The starting design was a 126-residue nanobody (VHH) modelled against the 60S ribosomal protein L23A from Microsporidia.

Target sequence: MDALKKNSGHSRNLVPKVPRNTPNDIILYALTTEKAARCMDQFNTLVFYVEKTSTKPEIKKAITELYGFKVKKVNTLINKHGKKAYVRFDEKDAALEIASRIGAI

Starting nanobody: QVQLVESGGGLVQPGGSLRLSCAASGFTFTDSDDPVLGWFRQAPGQGLEAVAAIFVLINDIYYADSVKGRFTISRDNSKNTLYLQMNSLRAEDTAVYYCAAFIESLEDPYDQRDYWGQGTLVTVSS

Residues were numbered sequentially along each chain, not by an antibody scheme. The nanobody's CDR2 lay across target strands bearing K73, N75, L77, Y86 and R88, while side chains from CDR1, CDR2 and the framework gathered around target F43. D34 in CDR1 formed salt bridges with target K35 and K84, and CDR3 reached target T33, the adjoining helix and the loop at H81. All structures and effects described here were computed, and none was confirmed by experiment.

The first mutant carried I58V in CDR2, where isoleucine had rested against target N75, L77 and Y86. The mutation was predicted to be beneficial, and the mutant became the incumbent, the design on which further mutations were made. Valine met the same residues with one carbon fewer, suggesting that a compact hydrophobic group fitted these strands more easily.

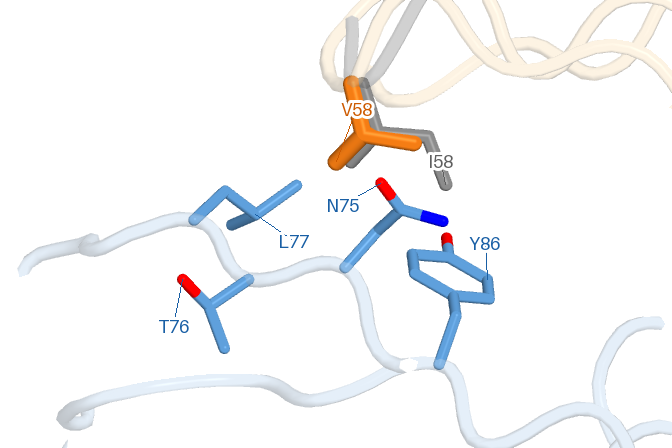
I58V beside target N75, T76, L77 and Y86, with the old side chain in gray, the new one in orange and target residues in blue. Here and below, any dashes link polar atoms that lie close in one sampled model; some don't hold up in repeat predictions, and the text doesn't count them.

Y110N replaced a CDR3 tyrosine that lay against target T33. This mutant ranked better and was carried forward. Asparagine made no persistent contact with the target, so the contacts did not explain the gain.

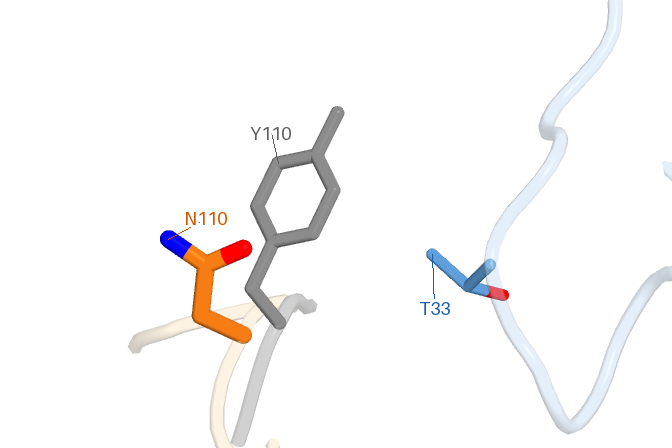
Y110N with target T33.

V58I restored isoleucine where the incumbent's valine touched target N75, L77 and Y86. Predicted binding was weaker, and valine stayed. The partners were again unchanged, consistent with a preference for the smaller side chain whether binder position 110 held tyrosine or asparagine.

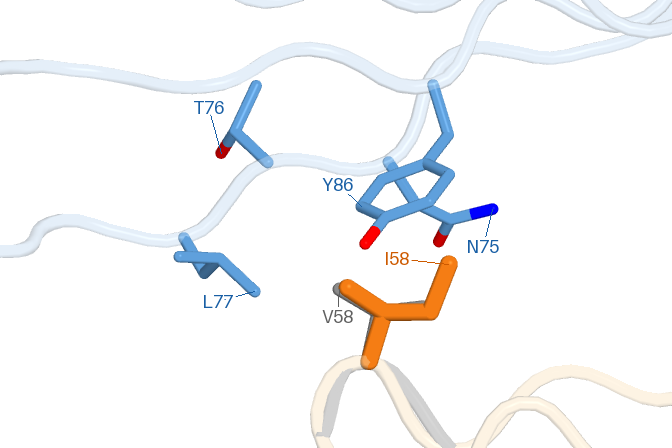
V58I with target N75, T76, L77 and Y86.

F55Y added a hydroxyl to a CDR2 ring nestled among target C39, F43 and Y86. It was predicted to be strongly deleterious and was discarded. The mutant could not be placed reliably on the target, leaving its contacts unknown. One possibility was that this largely nonpolar site offered the hydroxyl neither room nor a hydrogen-bond partner.

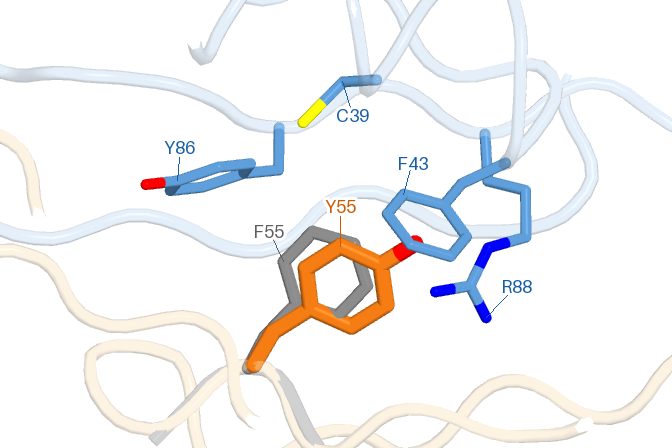
F55Y laid onto the incumbent's pose, with target C39, F43, Y86 and R88.

E104Q removed the charge from a CDR3 glutamate that formed a salt bridge with target K84, hydrogen-bonded to T33 and leaned on T33 and K35. The mutant ranked far worse, and glutamate was retained. Glutamine still hydrogen-bonded to T33 and touched K35, but its link to K84 became a hydrogen bond without charge pairing. Because the two side chains are nearly alike in shape, the lost charge was the likely cause.

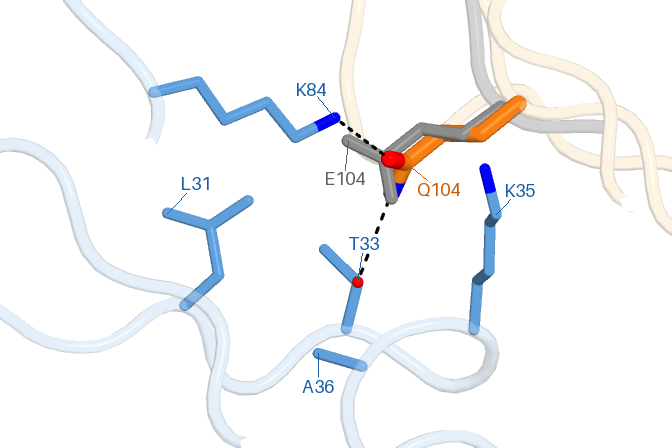
E104Q with target L31, T33, K35, A36 and K84.

D114E lengthened a CDR3 aspartate that paired with target R38 while sitting near the like charge of target E34. Predicted binding was stronger, making this mutant the incumbent. Glutamate kept the salt bridge and was no longer close to E34, so the extra methylene probably relieved repulsion while preserving attraction.

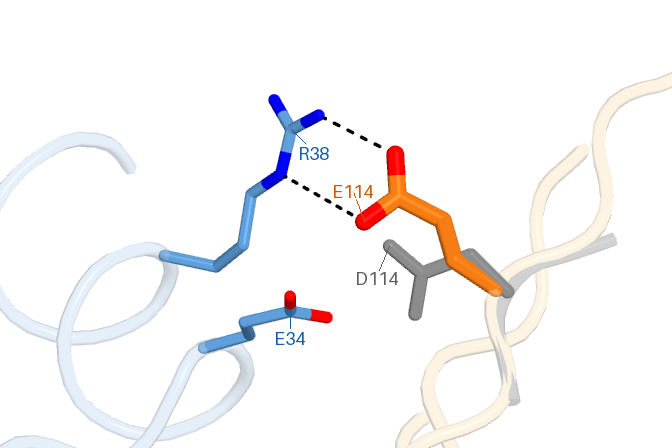
D114E with target E34 and R38.

Q112T shortened a CDR3 glutamine that lay along target E34 and hydrogen-bonded to the backbone of target K35. The mutation was predicted to be harmful and was not kept. Threonine hydrogen-bonded to E34 instead, apparently a poor exchange for the backbone bond that the longer side chain could reach.

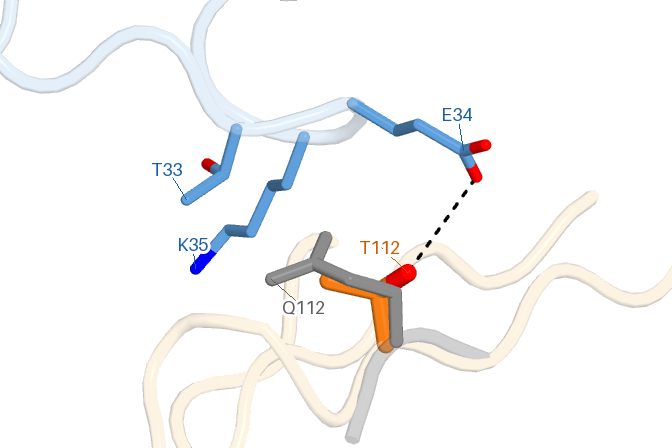
Q112T with target T33, E34 and K35.

V58L put leucine in place of the valine facing target N75, L77 and Y86. It ranked worse than the incumbent, which stood. Leucine kept those neighbours, but elsewhere binder E104 lost its hydrogen bond to target T33 and its packing against T33 and K35, while binder P109 gained contact with target H81. The larger, differently branched side chain may have shifted the nanobody enough to disturb CDR3.

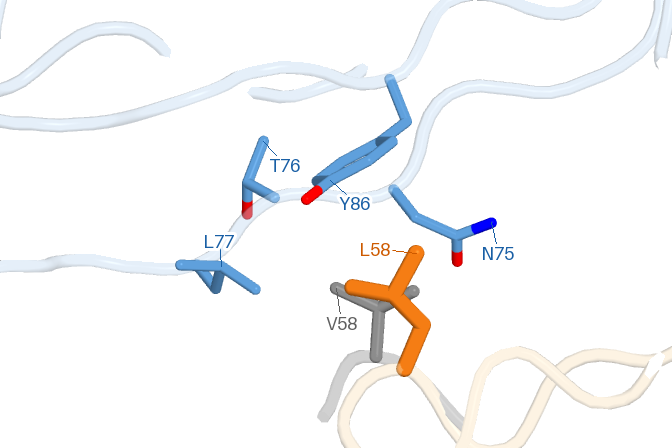
V58L with target N75, T76, L77 and Y86.

E107D shortened a CDR3 residue whose backbone hydrogen-bonded to target H81. The predicted effect was neutral, and the incumbent was unchanged. Aspartate lost that bond but lay against target K80 and formed a salt bridge with it, so gain and loss may have cancelled.

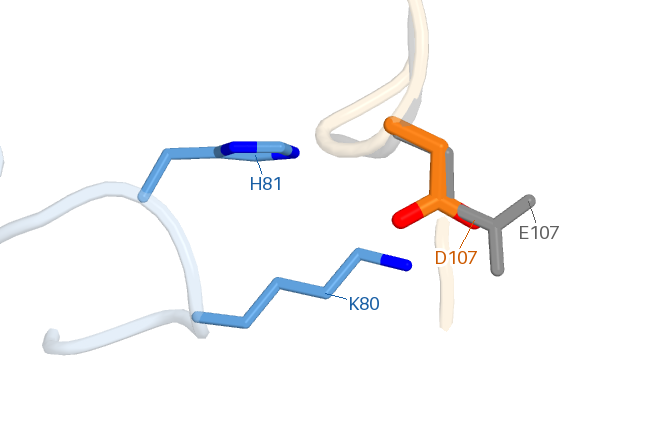
E107D with target K80 and H81.

L57I moved the branch point of a CDR2 leucine in contact with target L77. The mutant ranked about the same and was not adopted. Isoleucine also reached L77, suggesting that this hydrophobic contact did not depend on exact shape.

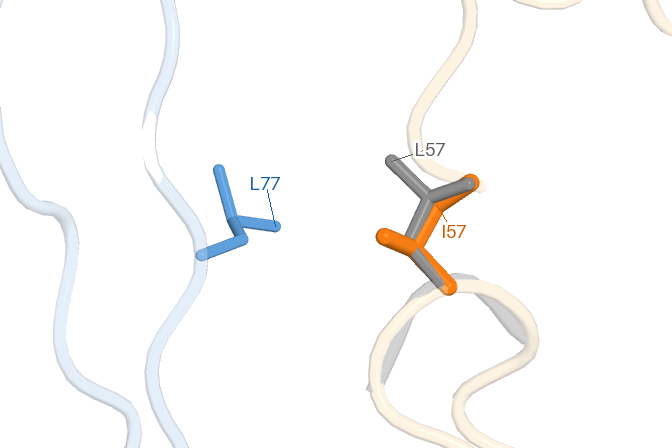
L57I with target L77.

P109A replaced a CDR3 proline that only grazed target T33. The mutation was predicted to be harmless but offered no advantage, so proline remained. Alanine was just as marginal to the interface, and the loop appeared not to need proline's rigidity.

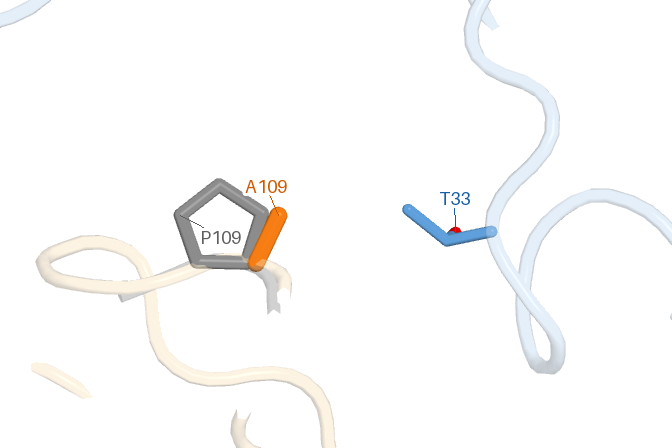
P109A with target T33.

P109L placed a larger side chain at the same site, on the fringe of target T33. Predicted binding was essentially unchanged, and the incumbent stood. Leucine made fuller contact with T33, but added nonpolar surface against this small polar residue seemed to count for little.

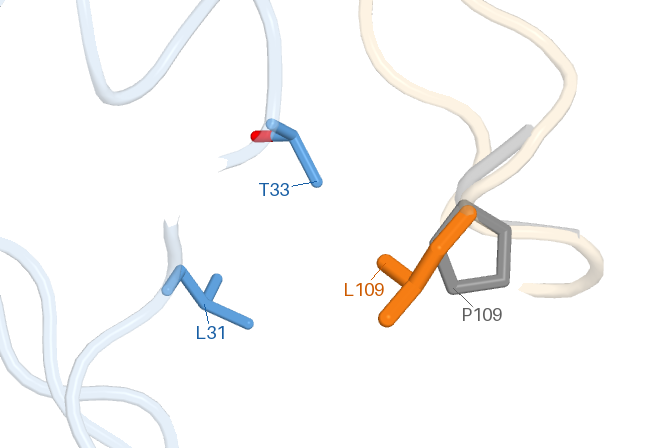
P109L with target L31 and T33.

V58N introduced a polar amide where valine met target N75, L77 and Y86. This mutant ranked far worse and was dropped. Asparagine stayed against N75 and hydrogen-bonded to the backbone of target T76, but it lost L77 and Y86, and the backbone bond from binder L106 to target H81 also disappeared. The new hydrogen bond probably could not repay the lost hydrophobic packing.

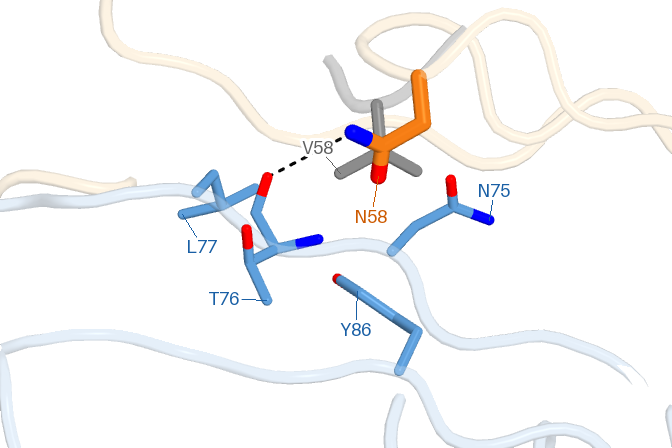
V58N with target N75, T76, L77 and Y86.

E104F substituted an aromatic ring for the glutamate that engaged target T33, K35 and K84. Predicted binding was much weaker, and the mutation was rejected. Phenylalanine settled against target L31, A36 and M40 instead. Binder F55 gained contact with target M40 and T45, and binder F102 with target C39, but target K35 lost its salt bridge and backbone hydrogen bond with binder D34, as well as its contact with binder V36. The added nonpolar contacts apparently could not replace the charged network around the two lysines.

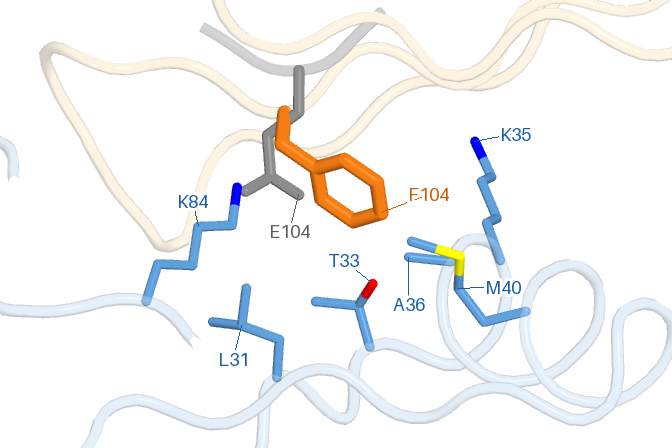
E104F with target L31, T33, K35, A36, M40 and K84.

D60Q altered a CDR2 aspartate that formed salt bridges with target K73 and R88, hydrogen-bonded to N75 and lay against K73 and N75. The mutation was predicted to be very harmful, and aspartate was kept. No dependable arrangement of the complex emerged. Removing a negative charge between two basic residues was a plausible cause, although the added length could also have mattered.

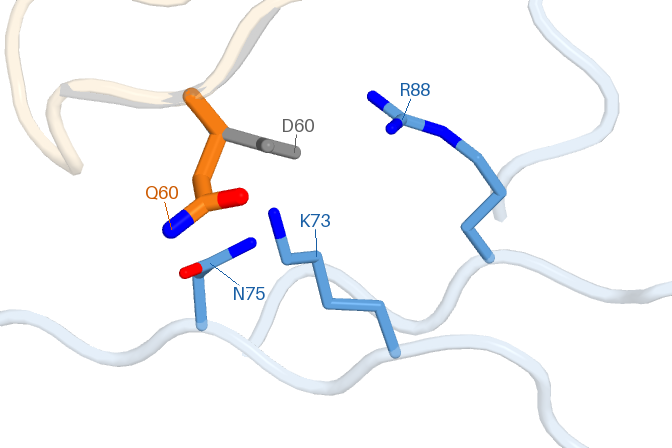
D60Q laid onto the incumbent's pose, with target K73, N75 and R88.

F55M exchanged the ring that contacted target C39, F43 and Y86 for a flexible nonpolar chain. The mutant ranked far worse and was set aside. Methionine retained F43 and Y86 and reached target T45 but lost C39, while binder E107 gained contact with target K80. Together with F55Y, this suggested that the site required phenylalanine's flat, unsubstituted ring, with hydrophobicity alone being insufficient.

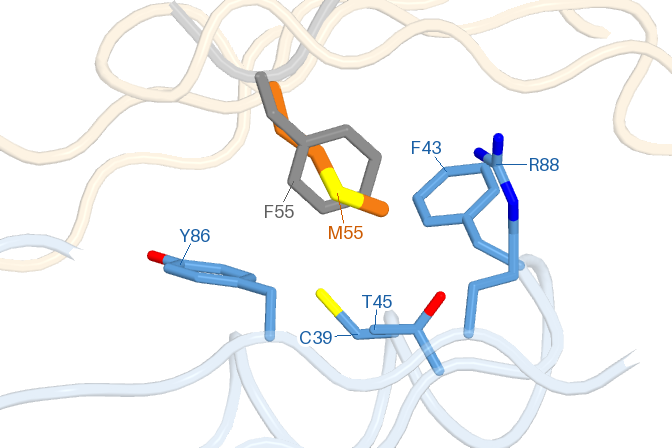
F55M with target C39, F43, T45, Y86 and R88.

L57V trimmed the leucine beside target L77. It was predicted to be neutral, and leucine stayed. Valine preserved the contact, as isoleucine had, so any of these branched side chains seemed adequate.

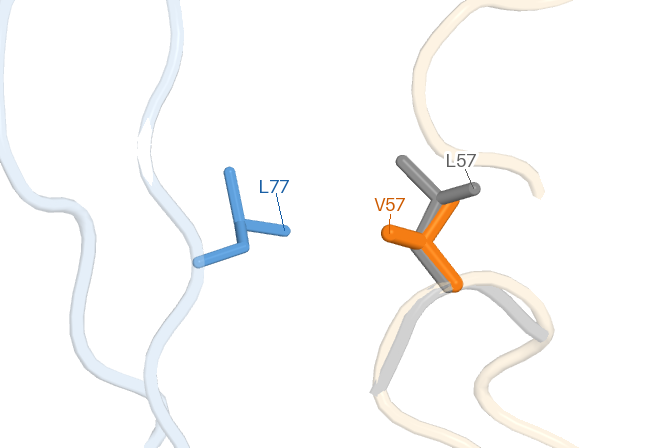
L57V with target L77.

The best design overall was I58V/Y110N/D114E, which ranked far better than the start and had a confidently predicted interface.

Final nanobody: QVQLVESGGGLVQPGGSLRLSCAASGFTFTDSDDPVLGWFRQAPGQGLEAVAAIFVLVNDIYYADSVKGRFTISRDNSKNTLYLQMNSLRAEDTAVYYCAAFIESLEDPNDQREYWGQGTLVTVSS

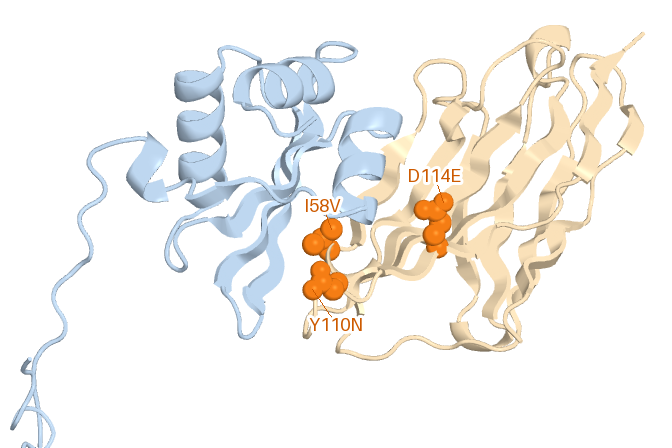
The final complex, with the target in pale blue, the binder in pale orange and the side chains of I58V/Y110N/D114E as orange spheres.

Taken together, the predictions favored a closely fitted nonpolar centre flanked by acidic side chains facing the target's lysines and arginines. At the centre, they favored phenylalanine at binder position 55, against target C39, F43 and Y86, and a compact valine at 58, against target N75, L77 and Y86. Around it, they favored binder D60 between target K73 and R88, binder E104 at target K84 and T33, and binder E114, which reached target R38 while avoiding E34. Glutamine was preferred to threonine at binder position 112, where it reached the target backbone, and asparagine to tyrosine at 110 for no evident reason. Binder D34 and the other residues surrounding target F43 contacted the target in both the starting and final designs but were never mutated, whereas positions 57, 107 and 109 tolerated the substitutions tried. The changes to avoid, by these predictions, were loss of the negative charge at 60 or 104, a hydroxylated ring or flexible chain at 55, and extra bulk or polarity at 58.